Biochemist: My starting design is a nanobody against a bacterial deaminase.

The target sequence: MANLELINPKSAPKPVGPYSTAVVLNNGFLFLSGQIAIDPKTGEMKGENVKEQAEVIFLNILNILNELGYKKEDIFKCVVYLKKMSDFKDMNSVYESFFEGHKPVRTTVEVSNLPKDALVEIEISAYKG

The nanobody, numbered sequentially rather than by an antibody scheme: QVKLEESGGGLVQAGGSLRLSCAASGSTFNLRRMGWFRQAPGKEREFVADINFELGLKYYADSVKGRFTIYRDNYKNTVYLQMNSLKPEDTAVYYCNAKLRFSKNRYWGQGTQVTVSS

Structure prediction before any mutation:
Amino acid sequence: MANLELINPKSAPKPVGPYSTAVVLNNGFLFLSGQIAIDPKTGEMKGENVKEQAEVIFLNILNILNELGYKKEDIFKCVVYLKKMSDFKDMNSVYESFFEGHKPVRTTVEVSNLPKDALVEIEISAYKG
Amino acid sequence: QVKLEESGGGLVQAGGSLRLSCAASGSTFNLRRMGWFRQAPGKEREFVADINFELGLKYYADSVKGRFTIYRDNYKNTVYLQMNSLKPEDTAVYYCNAKLRFSKNRYWGQGTQVTVSS
């Protein structure tokens, strides 16, 4: 029996390298590859600033979760990668609005670069038991 | 190509309430964000609130959180700003604002005056 399932959800941008978009463990854990603001239909980056890019990212994450049978409240951990820490307040405003009263554990770091010159990348982990 | 029409301003006593409306018309197909800025006499225009249409995400300036609520009519390109517990410091011209999807350009209304008396 398989202990995990590697999945490229239809609602997600297609992987551009040797990775899967999602893995689901048979105990209900879900891990997503880091998401950048790619329109899954066209493959193009969208959003001219960190706020708009974070909005695209969370829309993509929500659609992936819905396809796989998870809710945003099942997210227990987020890792946020920022090109510039000066963008933290704008990223955080989107994050707060998206999660409302739900508060996953979180790490936020500044990085030297991100794929496709993204301003932000967000990695989530979810669980439903 | 987007035209914004504000309404609902006026004079109100401190502690009172007003509701502003902004209706968008014209080329609204790619309209993704609407909101409000305000400008008090002698001050710079400042952000008040806006709403992202795709996710329904709402954003507020710290000075208005808990007192103001932005919401959208489900059947129209109209947003409302419910302003409760008004203070004299809220006195300003309130400008409706809109952005098209992934555009740097903003569209602005003519403004509506809100005056809060003590």

How does it sit?

Structural biologist: The structures and binding outcomes here are all predictions, with no measurements behind them. The nanobody sits on a mostly helical surface. Its Arg33 (CDR1), Asp50 (CDR2) and Lys99 (CDR3) form salt bridges with target Glu55, Lys51 and Glu52, respectively. Its CDR2 also supplies hydrogen bonds and lays two leucines against a largely hydrophobic patch.

Biochemist: After L55V, L57D and K104R, does it bind more or less avidly?

Structural biologist: Far less avidly, the prediction says. Binder Leu55 originally rests on target Phe58 and Leu59, Leu57 on target Ser97 and Phe98, and Lys104 on target Glu48. This candidate has no reliable placement. Shortening one leucine and charging the other plausibly spoils the hydrophobic packing.

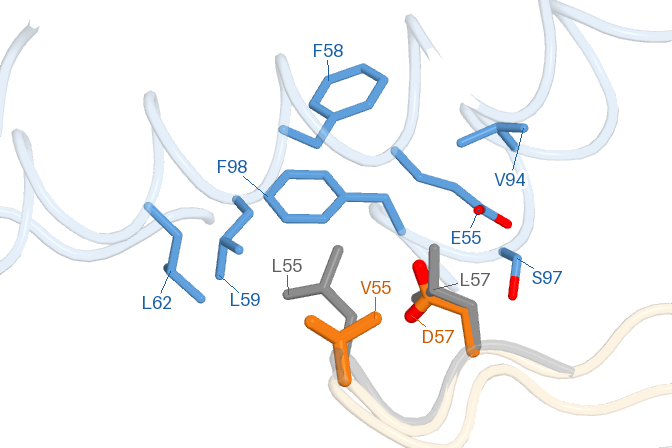
L55V and L57D overlaid on the parent pose near target Phe58, Leu59 and Phe98, with old side chains gray, new ones orange and target residues blue. Each close-up shows one of several predicted models, with close polar atoms joined by dashes; the text goes by what most predictions agree on, which may be fewer bonds.

Biochemist: Would ordering D50N, N52R and F102W give me a better binder?

Structural biologist: No, a much worse one is predicted, with no clear docking. In the parent sequence, Asp50 pairs with target Lys51, Asn52 hydrogen-bonds to target Glu55, and Phe102 leans on target Lys46. Lost charge pairing and added bulk could both contribute.

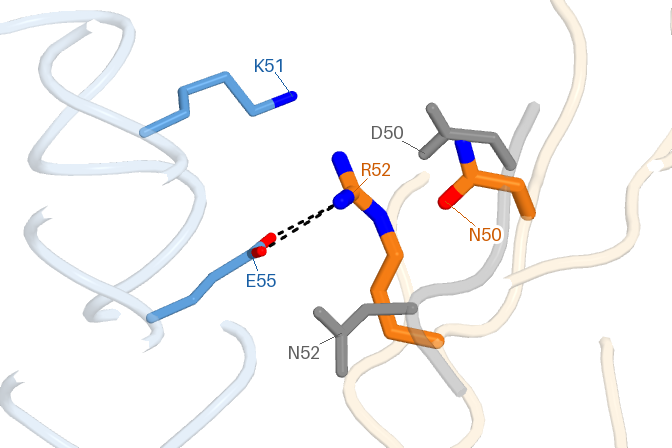
N52R and D50N beside target Lys51 and Glu55.

Biochemist: How does D50S with K99Y look for binding?

Structural biologist: Poor; predicted binding deteriorates, and the placement becomes uncertain. Both mutations remove a charge, so the likely cost is the salt bridges to target Lys51 and Glu52.

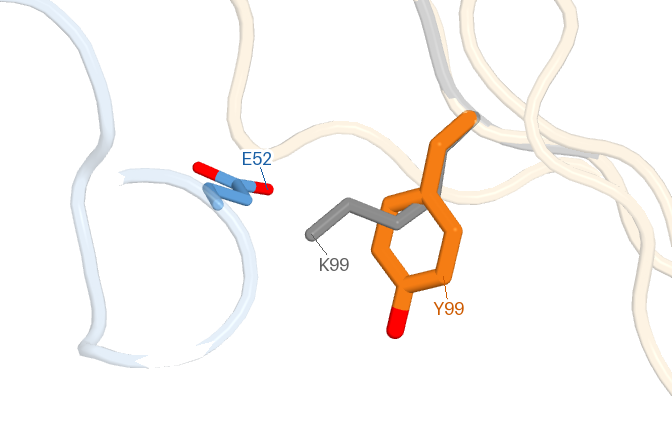
K99Y overlaid on the parent pose beside target Glu52.

Biochemist: Which direction does binding move with L57F and Y59D?

Structural biologist: Sharply downward in the model, leaving no dependable pose. Binder Tyr59, in CDR2, normally lies against target Lys51, Ser93, Val94 and Ser97 and hydrogen-bonds to Glu55. Aspartate probably cannot fill that space and may repel the glutamate, though the larger ring at binder position 57 could also hurt.

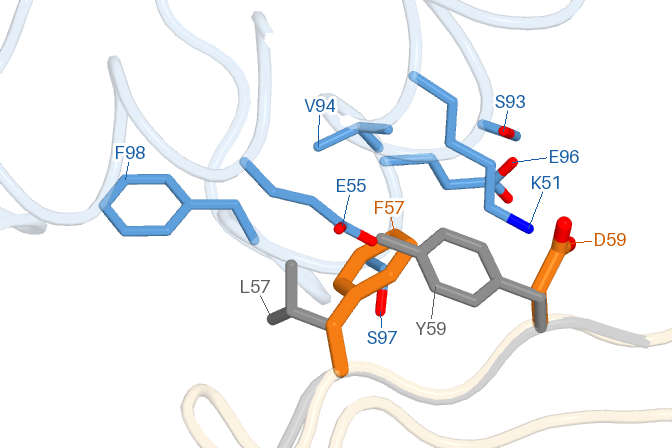
Y59D and L57F overlaid on the parent pose near target Lys51, Glu55, Val94 and Phe98.

Biochemist: True or false: N30S with G56N weakens binding.

Structural biologist: False; computed binding barely shifts. These CDR1 and CDR2 positions make no lasting target contact before or after. The parent sequence stays as it is.

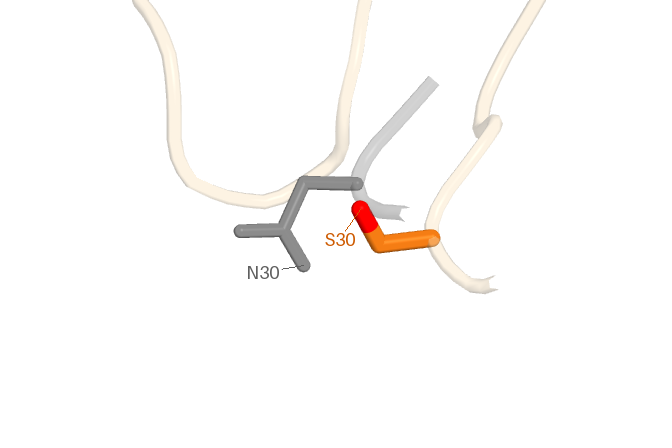
N30S, with no target residue near enough to draw.

Biochemist: After R33Q, N52S and L55R, is binding tighter or looser?

Structural biologist: Much looser, by prediction, with no settled arrangement. Binder Arg33 and Asn52 both hold target Glu55 in the parent sequence. The mutations probably weaken that grip while bringing a charge against target Phe58 and Leu59.

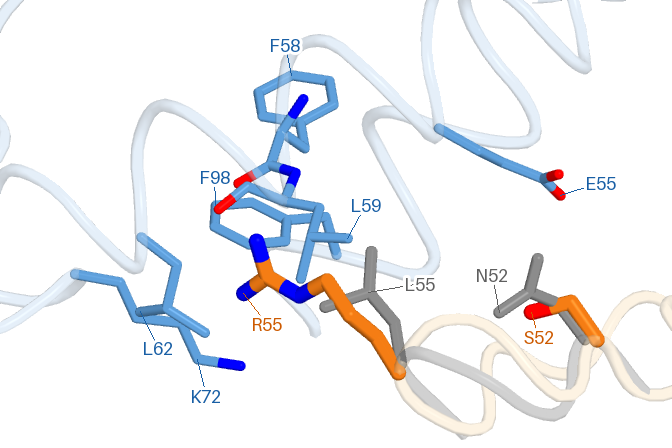
L55R and N52S overlaid on the parent pose near target Glu55, Phe58 and Leu59.

Biochemist: Would R32F, L55M and N105E give me a better binder than I have now?

Structural biologist: Yes, a better predicted binder, and it becomes the parent sequence. Binder Met55 keeps the contacts with target Phe58 and Leu59 and adds Glu55, perhaps because its flexible, unbranched chain follows the surface well. Binder Phe32 grazes target Glu55, whereas the arginine had no steady partner, and position 105 stays out of contact. No mutation can be credited individually.

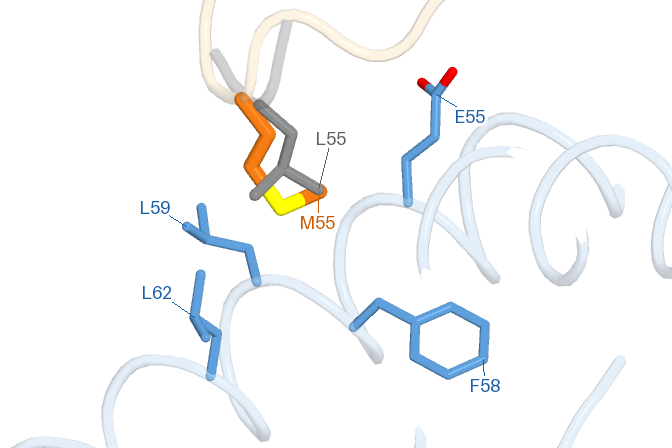
L55M beside target Glu55, Phe58, Leu59 and Leu62.

Biochemist: How do R33S, D50G and K58P look?

Structural biologist: Very poor; modelled binding drops steeply, and no convincing complex emerges. The binder gives up the side chains that bridge to target Glu55 and Lys51. Proline may also disturb the backbone hydrogen bond between binder Lys58 and target Ser97.

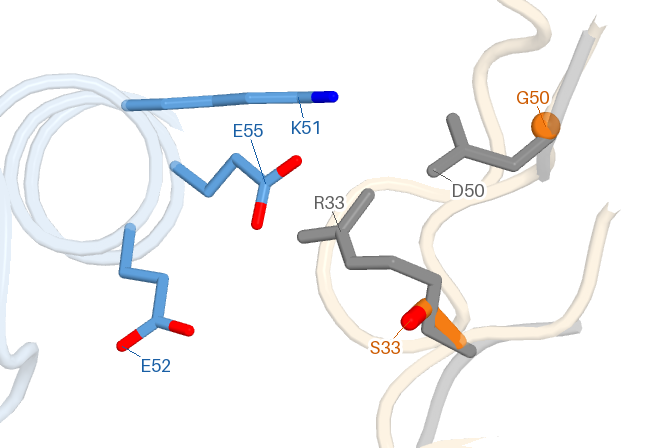
R33S and D50G overlaid on the parent pose near target Lys51, Glu52 and Glu55.

Biochemist: Which way does binding go with M55W, K58L and K99N?

Structural biologist: Far downward, as computed, without a trustworthy pose. Tryptophan may be too bulky for the spot binder Met55 occupies on target Phe58 and Leu59, and asparagine cannot keep the salt bridge to target Glu52. The share due to K58L is unclear.

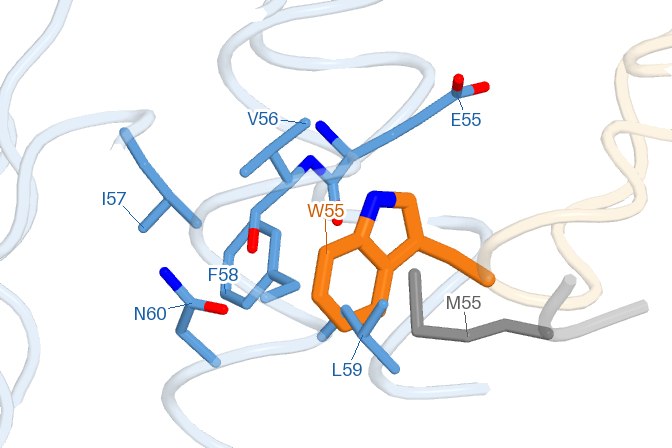
M55W overlaid on the parent pose near target Glu55, Phe58 and Leu59.

Biochemist: True or false: L57Q alone makes a weaker binder.

Structural biologist: True, it is predicted to be far weaker, with its placement unresolved. Binder Leu57 nestles against target Ser97 and Phe98. Glutamine is roughly as large but polar, which suggests that hydrophobic character matters here.

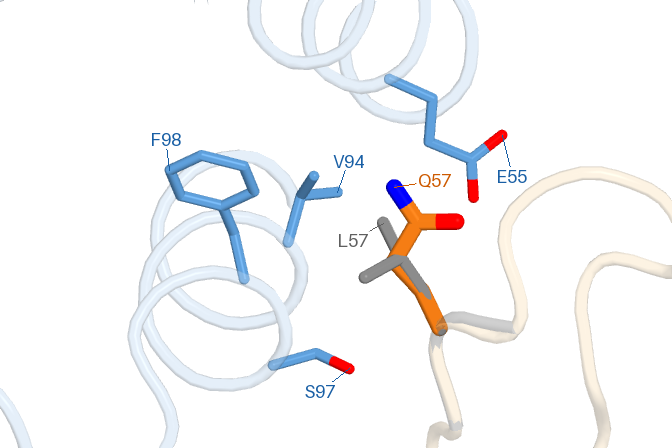
L57Q overlaid on the parent pose near target Ser97 and Phe98.

Biochemist: After L57S, does it bind more or less avidly?

Structural biologist: Much less avidly in the prediction, again without a definite pose. Serine is both small and polar, so it presumably cannot cover target Ser97 and Phe98 as leucine does.

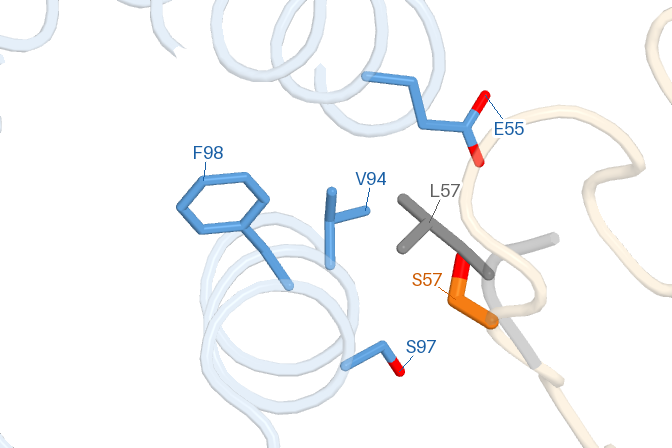
L57S beside target Val94, Ser97 and Phe98.

Biochemist: Would ordering F102G get me a better binder?

Structural biologist: Yes, it is expected to bind better, and it joins the parent sequence. Binder Phe102 in CDR3 rested on target Lys46, while glycine makes no steady contact. Binder Arg101 now approaches that lysine, putting like charges together, so the contacts don't explain the gain. Glycine might let the loop relax.

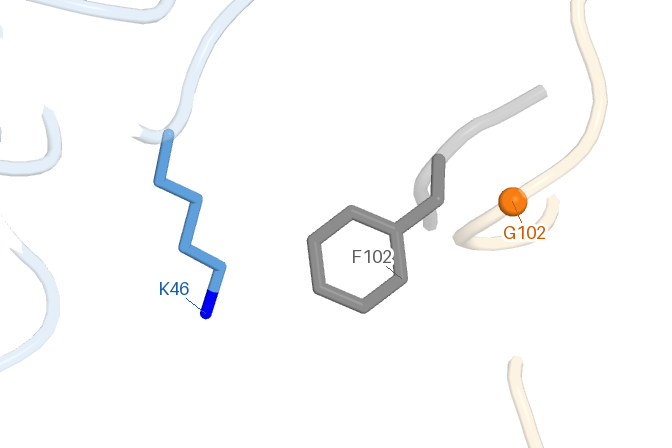
F102G beside target Lys46.

Biochemist: How do F32L, R33K and M55L look for binding?

Structural biologist: Very poor; computed binding falls a long way. Binder position 32 loses a light touch, by now on target Glu52, and Leu55 keeps target Phe58 and Leu59 but trades Glu55 and Phe98 for Leu62. Binder Lys33 fails to keep arginine's bridge to target Glu55, and the binder's Asp50 salt bridge and Asn52 hydrogen bond vanish too. Since that network coexists with leucine in the starting design, I suspect R33K, as lysine lacks arginine's broad hydrogen-bonding head. The candidate doesn't isolate it, though.

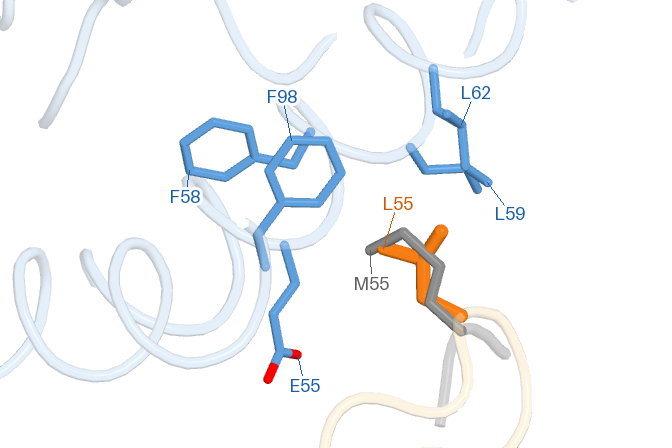
M55L beside target Glu55, Phe58, Leu59, Leu62 and Phe98.

Biochemist: Where does binding move with F32N, E54D and Y59D?

Structural biologist: Steeply downward by prediction, and the docking is uncertain. Binder Phe32 brushes target Glu52 in the parent sequence, and Glu54 lies against target Leu59. Both candidates carrying Y59D fare badly, which points to the lost tyrosine ring and its hydrogen bond, although each has other mutations.

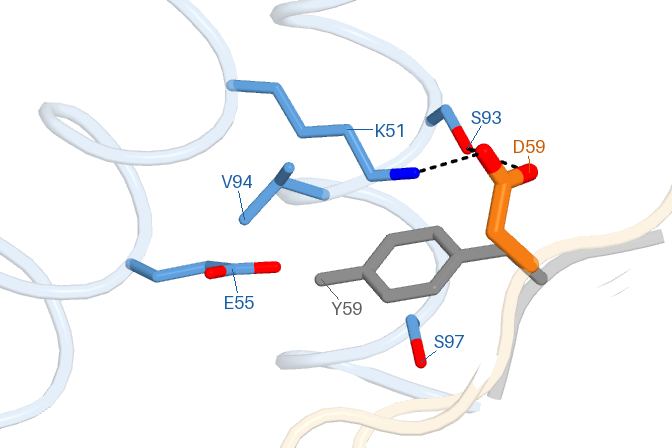
Y59D among target Lys51, Glu55, Ser93, Val94 and Ser97.

Biochemist: True or false: R33Q with E54Y weakens binding.

Structural biologist: True, modelled binding is far weaker, with no credible placement. Glutamine lacks the charge that binder Arg33 offers target Glu55, and tyrosine may crowd target Leu59. Every candidate replacing that arginine does much worse, though none changes it alone.

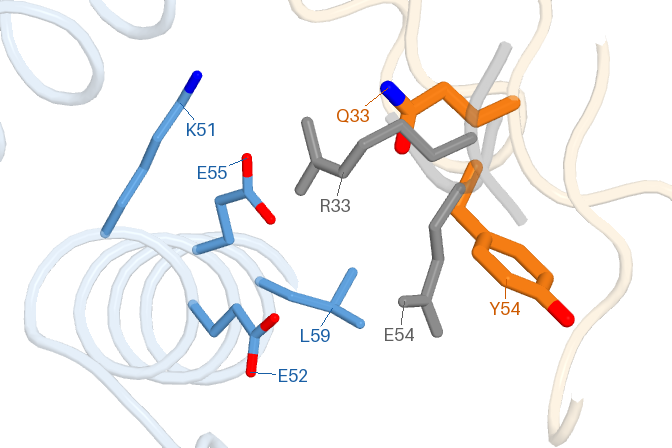
R33Q and E54Y overlaid on the parent pose near target Lys51, Glu55 and Leu59.

Biochemist: After T28I and F29S, is binding more or less avid?

Structural biologist: More avid, according to the prediction, so both are carried forward. Neither CDR1 position holds a target contact before or after, so the contacts offer no explanation. An indirect effect on loop shape is possible.

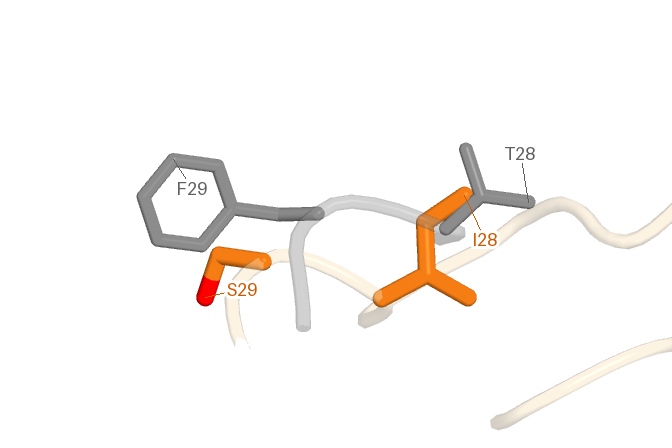
T28I and F29S, with no target residue near enough to draw.

Biochemist: Which design comes out best overall?

Structural biologist: The one combining T28I, F29S, R32F, L55M, F102G and N105E. Its predicted binding is far better than the starting design's, with moderate confidence in the interface.

Its sequence: QVKLEESGGGLVQAGGSLRLSCAASGSISNLFRMGWFRQAPGKEREFVADINFEMGLKYYADSVKGRFTIYRDNYKNTVYLQMNSLKPEDTAVYYCNAKLRGSKERYWGQGTQVTVSS

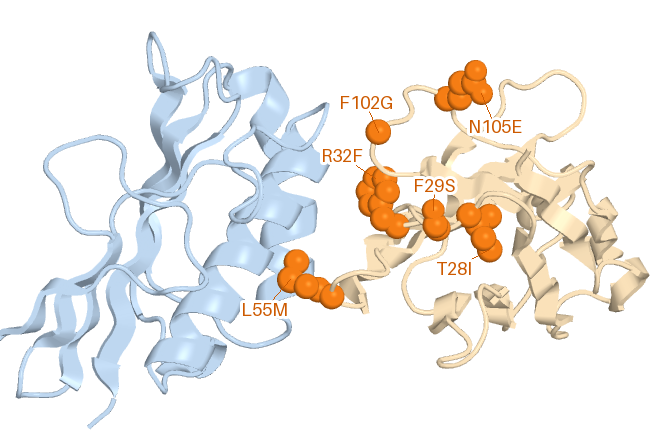
The whole final complex, with the target pale blue, the binder pale orange and side chains that differ from the start as orange spheres.

Biochemist: So what does this target want from a binder?

Structural biologist: The predictions favor a polar network beside hydrophobic packing. Target Glu55 is best met by binder Arg33, Asn52 and Tyr59, flanked by an acidic binder residue at 50 for target Lys51 and a basic one at 99 for target Glu52. Alongside, they favor flexible, nonpolar binder Met55 against target Phe58, Leu59 and Phe98, with binder Leu57 and the backbone of Lys58 meeting target Ser97.

There appears to be room for change at the binder's edges, including glycine at 102 and the isoleucine and serine pair at 28 and 29. The clearest thing to avoid is a polar replacement for binder Leu57. On the less direct evidence of combined mutations, the predictions also disfavor removing the salt bridges, swapping binder Arg33 even for lysine, putting aspartate at 59, or placing a charged or very bulky side chain at 55.